Side-chain changes in a minibinder against a PepSY domain-containing protein

The target is a PepSY domain-containing protein from Candidatus Lokiarchaeota, and the sequence shown may be a single domain of it. The binding site combines a largely helical face, carrying hydrophobic and basic side chains, with neighboring strands and loops rich in glutamate.

Target sequence: MNESLNSLFSRWNELNAQIAQDLGSFDFESIKKIRKEQKQIENSIYDEVLLKAPQDIKQILPEECGEMEMGYEMSKNKFYFVMEAPDQDEEGPMILDAITIDSSGNVELIKDFEPPE

Starting binder sequence: QKKLVKLLPNKFVKKKIDQFKSEIPKAIQQGMSKEEILDLAGDFFIFIRRKVRRKLSNDEGVTSRDKSEVLNNIRKQKSTLKKIITKQYEKHAQ

Modelled complex:
Amino acid sequence: MNESLNSLFSRWNELNAQIAQDLGSFDFESIKKIRKEQKQIENSIYDEVLLKAPQDIKQILPEECGEMEMGYEMSKNKFYFVMEAPDQDEEGPMILDAITIDSSGNVELIKDFEPPE
Amino acid sequence: QKKLVKLLPNKFVKKKIDQFKSEIPKAIQQGMSKEEILDLAGDFFIFIRRKVRRKLSNDEGVTSRDKSEVLNNIRKQKSTLKKIITKQYEKHAQ
């Protein structure tokens, strides 16, 4: 067990709550400071995704999480990275998939992902 | 009429973008670089999209087409805001 995943999820979620407050007031200096730490956490979690993902999932993942939409689902203790599904029709609906990782390091691909409450 | 299910998310997005735009001149005055503000705009739109997707996901009256239209509007507004930021920095370089 990588204890750092549980700690990383928790710290990410704390910082996410603070950013939500700061975006309400557009405190750009605070957001910049907090996002710097949060991005380091996101990169650390994504490194674990790349390390532990099954090969068929690894093949479709970018090397960096970049500007992916992300979140923490507390009820399932899972972190997720949202990406556009491959091979979408330009005229069809926008389909968003997610890569999830739980605190034990289990990585899954979820097609047509709906964000948790 | 189903237009209401799209109006509230689009109104929320517009409100947040207008607020962000109003803060750009202050950020420039305070010495933030174009790259720093563009990065913050990216983060801002990730946050907006997550909030909107959660709300749409909880609304059973919203079709997949409605969701796609709202999400495509967010993508378009992100591109527009980044152009506005770049243009404001070009004005300051003069």

The binder has 94 residues and meets the site with three helices. Helix 1 lies against target F26 and F28, helix 2 runs from target K32, R35 and K39 toward the acidic surface around target E69, and helix 3 reaches target E67, E84 and M94. All structures and effects described here come from computation, with no experimental measurement. Each mutant is built on the running best and compared with it. Residues belong to the binder unless marked as the target's.

Mutant 1. D43->Y with S57->W, both in helix 2, is predicted to be neutral. The aspartate's salt bridge to target R35 gives way to a tyrosine that hydrogen-bonds to target N16 and rests against target I19, L23 and Q38. W57 forms a hydrogen bond to target E114, which the serine only grazes. The new interactions may simply offset those given up, and the starting design remains the running best.

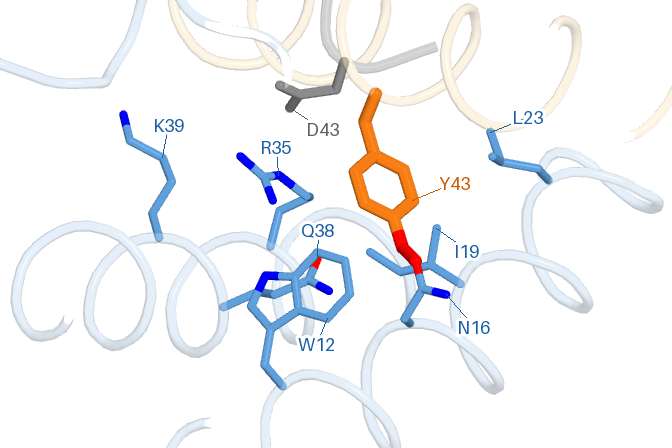
D43->Y is shown with the old side chain in gray, the new one in orange, and target residues including N16, I19, L23, R35 and Q38 in blue. Throughout, dashed lines are the polar contacts of just the one model drawn; the text follows the consensus of the predictions, so the two can differ.

Mutant 2. Q19->E in helix 1 and E36->M in helix 2 are together predicted to weaken binding. Position 19 stays against target F26. Methionine keeps the glutamate's contact with target K32 but, being uncharged, cannot keep the salt bridge. That loss is a plausible cause, although the changes are not tested separately.

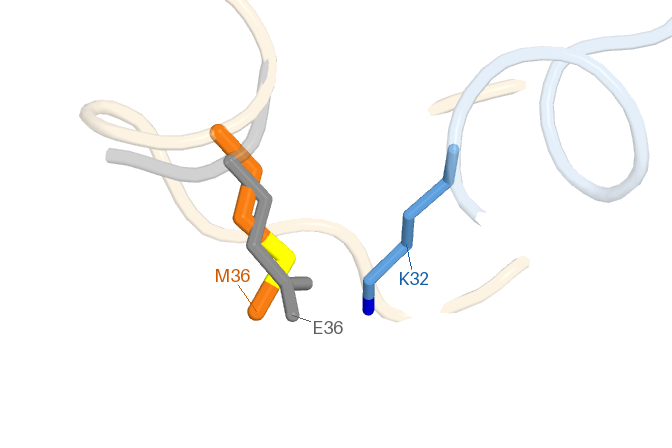
E36->M is shown beside target K32.

Mutant 3. Q30->K with S57->K comes out ahead in the prediction. Position 30, in helix 1, has no lasting contact with the target as either residue. At position 57 the longer lysine lies along target E114 and hydrogen-bonds to the backbone of target P115. A positive side chain should suit the target's acidic C-terminal tail, though a contribution from K30 cannot be excluded. Both changes enter the running best.

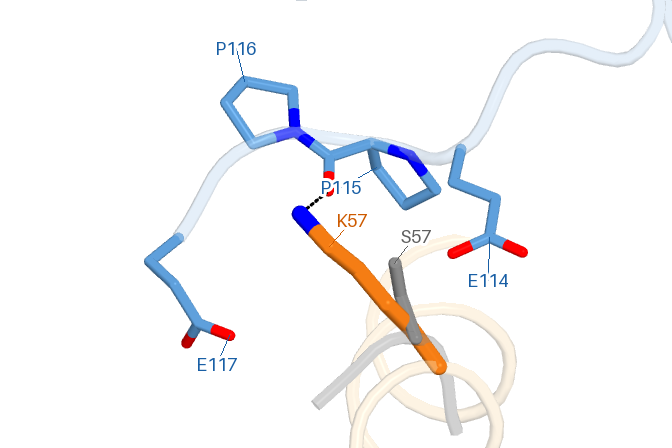
S57->K is shown with target E114, P115, P116 and E117.

Mutant 4. S68->A, in helix 3, is predicted to destabilize the complex. The serine sits against target P93 and hydrogen-bonds to the backbone of target M94, whereas alanine has no hydroxyl and only brushes the proline. The hydrogen bond from R50 to target N16 also disappears. Alanine may be too small or too nonpolar to settle against this loop.

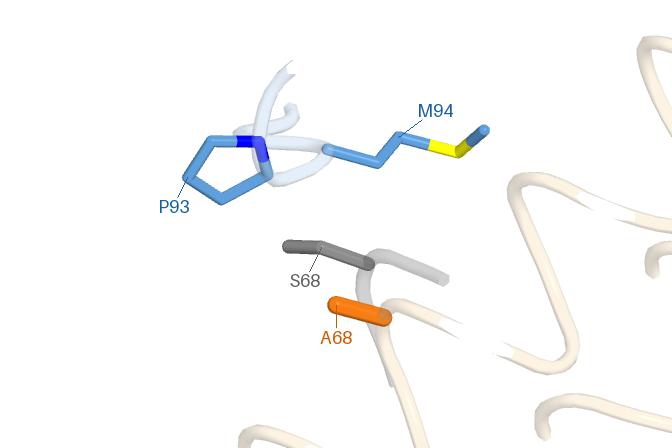
S68->A is shown next to target P93 and M94.

Mutant 5. With K78->H in helix 3, the design scores below the running best. Lysine forms a salt bridge with target E67, while the shorter, mostly uncharged histidine finds no steady partner. The salt bridge from R49 to target E69 is among other contacts lost, and some new packing elsewhere does not compensate. The cost may lie in this wider rearrangement as much as at position 78.

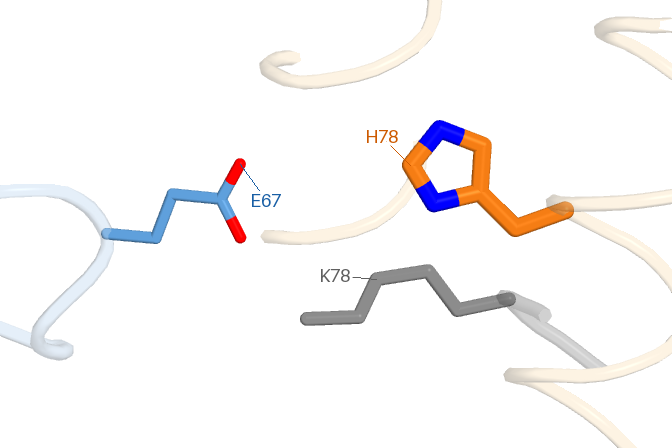
K78->H is shown with target E67.

Mutant 6. R53->I, in helix 2, is predicted to be deleterious. The arginine pairs with target E69, lies against target L96 and P115, and hydrogen-bonds to the backbone of target F113. Isoleucine retains only a glancing contact with the glutamate. The binder shifts, and I46 and R49 also lose their hold on target E69, suggesting that the length and charge of R53 help to position the helix.

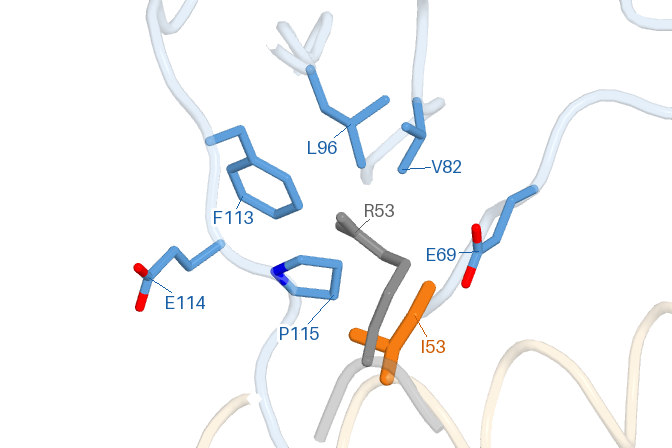
R53->I is shown among target E69, L96, F113 and P115.

Mutant 7. R75->Y, in helix 3, comes out behind in the prediction. A salt bridge to target E84 is exchanged for aromatic packing against target M94, and I46, R50 and R53 each give up some packing. Charge pairing appears to be worth more here than a ring against the methionine.

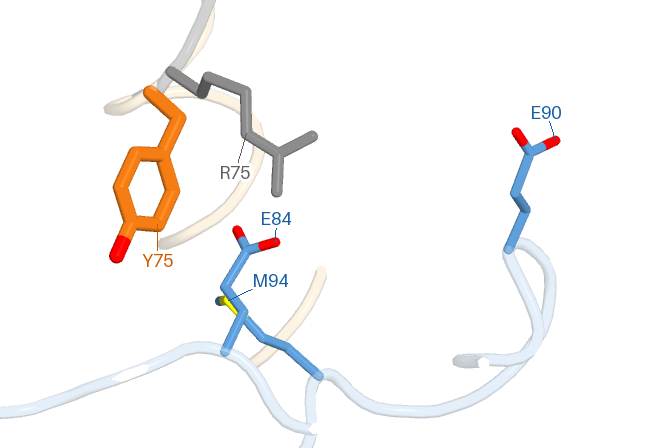
R75->Y is shown with target E84, E90 and M94.

Mutant 8. The combination of L40->E, R50->K and K82->E is predicted to destabilize the complex severely. The mutant cannot be placed reliably on the target, so only the old contacts can be read. L40 sits against target F28, I31 and K32, a largely nonpolar setting for a carboxylate. R50 hydrogen-bonds to target N16 and the backbone of target M70, and K82 pairs with target E67, which a glutamate would be expected to repel. Any of the three changes could contribute.

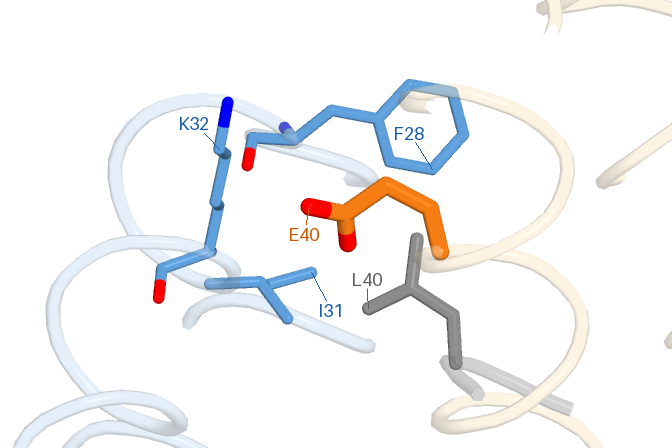
L40->E is shown with target F28, I31 and K32.

Mutant 9. A design carrying E23->Y, F47->M and R50->L scores far below the running best, and its modelled binding mode is uncertain. Before the changes, E23 lies across target F26 and F28, and F47 covers target A20 and L23. Methionine lacks the flat, rigid ring of F47, and leucine cannot donate the side-chain hydrogen bonds of R50. These are reasonable suspects, but their shares are unknown.

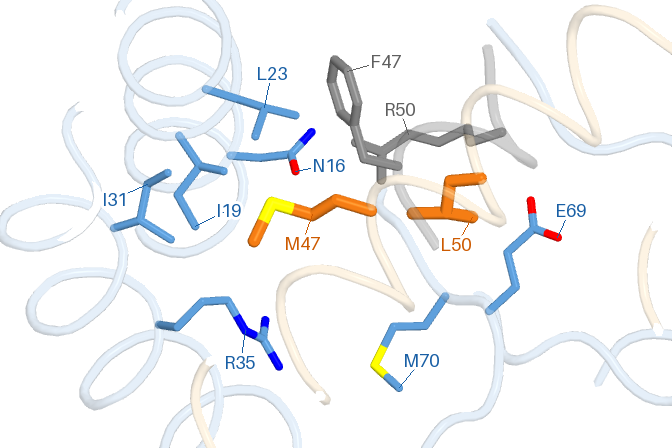
R50->L and F47->M are shown with target residues including N16, L23, E69 and M70.

Mutant 10. Together, F20->A, F44->K and R49->I are predicted to weaken binding greatly, and no dependable structure of the complex emerges. In the running best, F20 contacts target F26 and F28, F44 also meets target F26, and R49 pairs with target E69. The changes strip one ring from the aromatic cluster, replace another with a charge and remove a salt-bridge partner, so they probably disturb both the hydrophobic and the charged parts of the interface.

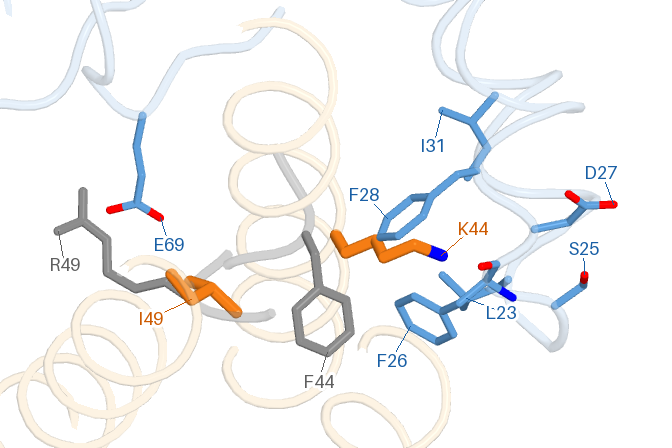
F44->K and R49->I are shown with target residues including L23, F26, F28 and E69.

Mutant 11. M32->R, D39->N and K57->Y are predicted to be deleterious in combination. Position 32, in the loop after helix 1, leaves target F28 for a salt bridge with target E29. N39 loses the aspartate's salt bridge to target K39. Y57 spreads over target L96, E114 and P115 but lacks the lysine's hydrogen bond to the target backbone, and R53 loses its own to target F113. The added contacts apparently do not repay these losses.

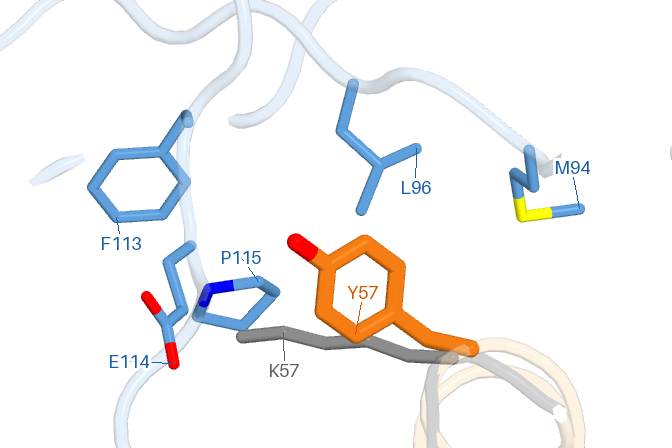
K57->Y is shown with target L96, E114 and P115, with the old binder superimposed on the new pose.

Mutant 12. With F20->L, E23->A and L71->A, the design comes out far behind in the prediction. All three side chains become smaller. F20 and E23 originally cover target F26 and F28, while L71 in helix 3 rests on target M94. Reduced packing in two separate regions is a likely explanation, but the mutant's placement is too uncertain to confirm it.

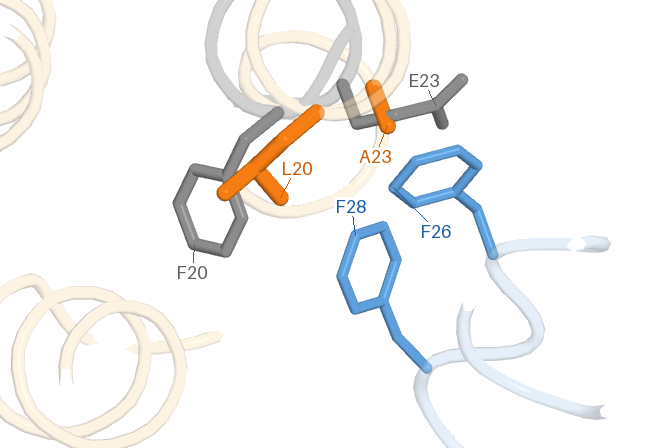
E23->A and F20->L are shown beside target F26 and F28.

Mutant 13. D43->Q alone is predicted to strengthen binding greatly and is carried into the running best. Glutamine stays against target R35 but gives up the aspartate's salt bridges to target R35 and K39. D39 switches its salt bridge from target K39 to target R35, and R50 gains one with target E69 while losing its hydrogen bond to target N16. These exchanges do not readily explain the size of the gain. Removing the charge is unlikely to be the whole reason, since tyrosine also does so in mutant 1, albeit alongside another change. A flexible amide may fit better and let its neighbors pair more favorably.

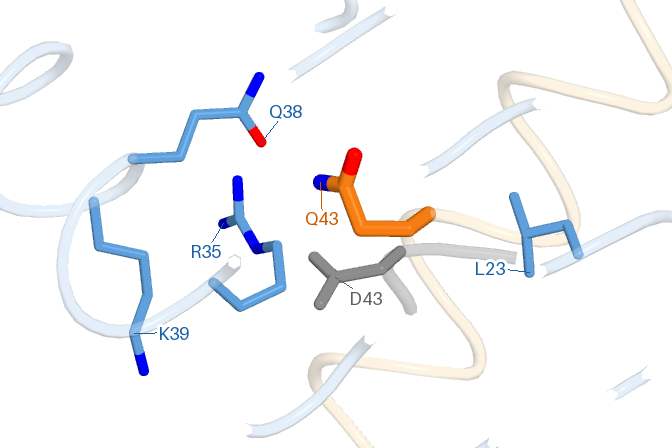
D43->Q is shown with target L23, R35, Q38 and K39.

Mutant 14. Q43->P with R50->K is predicted to be strongly deleterious. Proline still touches target R35, but it has no backbone amide hydrogen and is expected to strain helix 2. K50 contacts target E117 in place of the arginine's salt bridge to target E69 and hydrogen bond to the backbone of target M70. Keeping the positive charge thus does not keep the arginine's contacts in this mutant, although either change could account for the outcome.

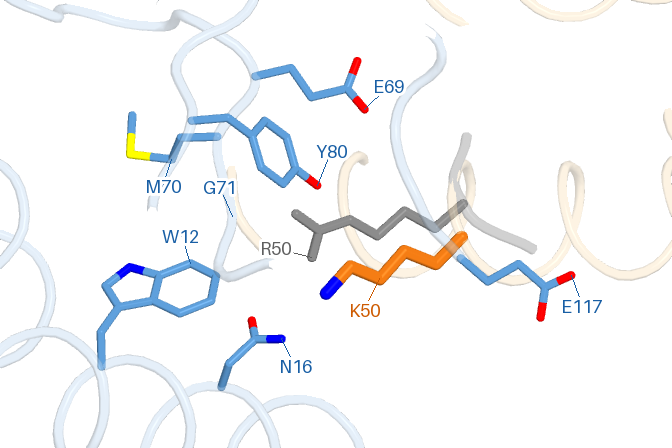
R50->K is shown with target residues including E69, M70, Y80 and E117.

Mutant 15. S68->T scores about level with the running best and is not retained. Threonine only skims target E91, G92 and P93, and both the hydrogen bond to target M94 and the salt bridge from K78 to target E67 are lost. Alanine loses the same hydrogen bond in mutant 4 and fares worse than serine, so that bond alone is unlikely to explain the position. Threonine's hydroxyl or extra bulk may compensate.

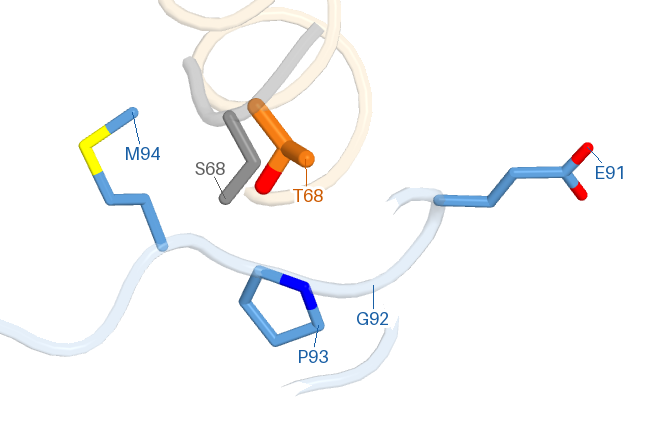
S68->T is shown along target E91, G92, P93 and M94.

Mutant 16. V5->F, L40->I and S68->T are jointly predicted to stabilize the complex, and all three pass into the running best. Position 5, in helix 1, has no persistent target contact before or after. I40 keeps the leucine's contacts with target F28 and I31, and T68 rests on target P93 without the serine's hydrogen bond. M32 gains contact with target E29 and D39 regains its salt bridge to target K39, while K78 again loses target E67. Since S68->T is neutral alone, the gain presumably involves one or both of the other changes.

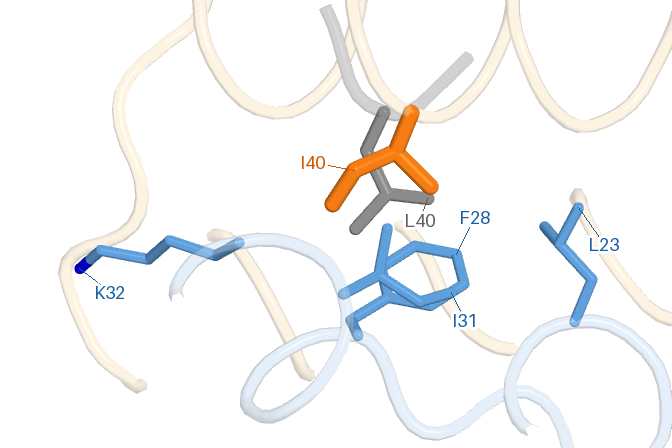
L40->I is shown with target L23, F28, I31 and K32.

Mutant 17. F47->Y with N72->R leaves predicted binding essentially unchanged, and neither change is kept. Tyrosine covers target A20 and L23 as phenylalanine does. In helix 3, the asparagine's hydrogen bonds to the backbone of target E90 and G92 are replaced by arginine's to the backbone of target D89, G92 and P93, with added packing on target M94. M32 loses contact with target E29. Both changes look like exchanges of comparable interactions, though opposing effects could also cancel.

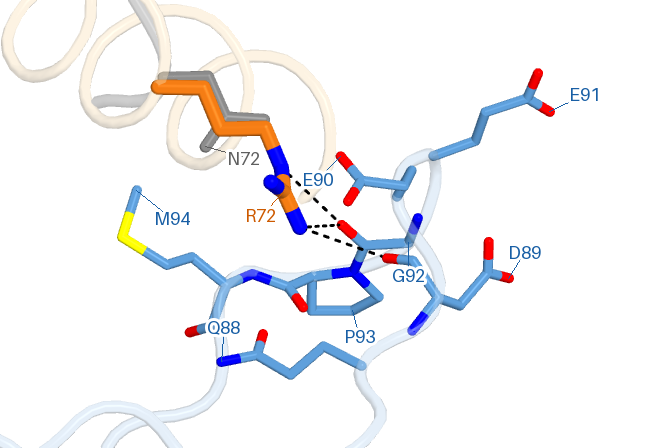
N72->R is shown with target residues including D89, E90, G92, P93 and M94.

The best design overall is mutant 16, which carries V5->F, Q30->K, L40->I, D43->Q, S57->K and S68->T. It comes out far ahead of the starting design in the prediction, and its interface is modelled with confidence.

Final binder sequence: QKKLFKLLPNKFVKKKIDQFKSEIPKAIQKGMSKEEILDIAGQFFIFIRRKVRRKLKNDEGVTSRDKTEVLNNIRKQKSTLKKIITKQYEKHAQ

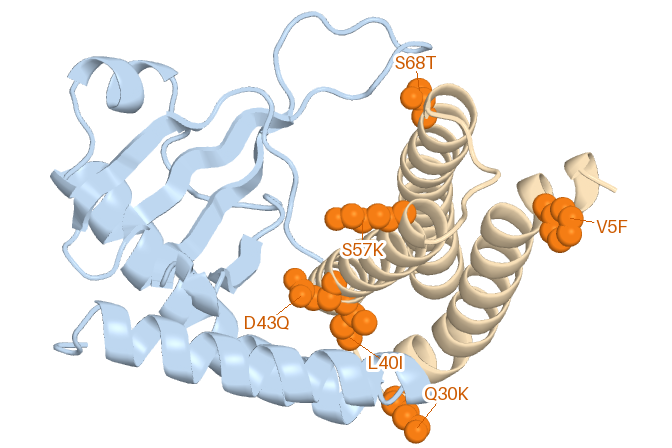
The whole final complex is shown with the target in pale blue, the binder in pale orange, and side chains that differ from the start as orange spheres.

The predictions favor a binder that covers the hydrophobic patch formed by target A20, L23, F26, F28 and I31. This calls for aromatic rings at positions 20, 44 and 47, a branched nonpolar side chain at 40, and enough length at 23 to lie across the target's rings. Beside the basic target residues K32, R35 and K39, they favor acids at 36 and 39 but a neutral glutamine at 43, the only single change with a large predicted benefit. Apart from that glutamine, these preferences are inferred from contacts and combined changes.

Toward the acidic part of the target, the predictions favor long, positive side chains. R49, R50 and R53 converge on target E69, with R50 also hydrogen-bonding to target M70 and Y80, while K57, R75 and K82 pair with target E117, E84 and E67, respectively. Single changes support arginine at 53 and 75, lysine over histidine at 78 even though its salt bridge is dispensable, and serine or threonine over alanine at 68. The predictions disfavor trading these basic residues for uncharged ones, and they most strongly disfavor combinations that shrink or add charge to the hydrophobic contacts, replace R50, reverse the charge at 82 or put proline in helix 2.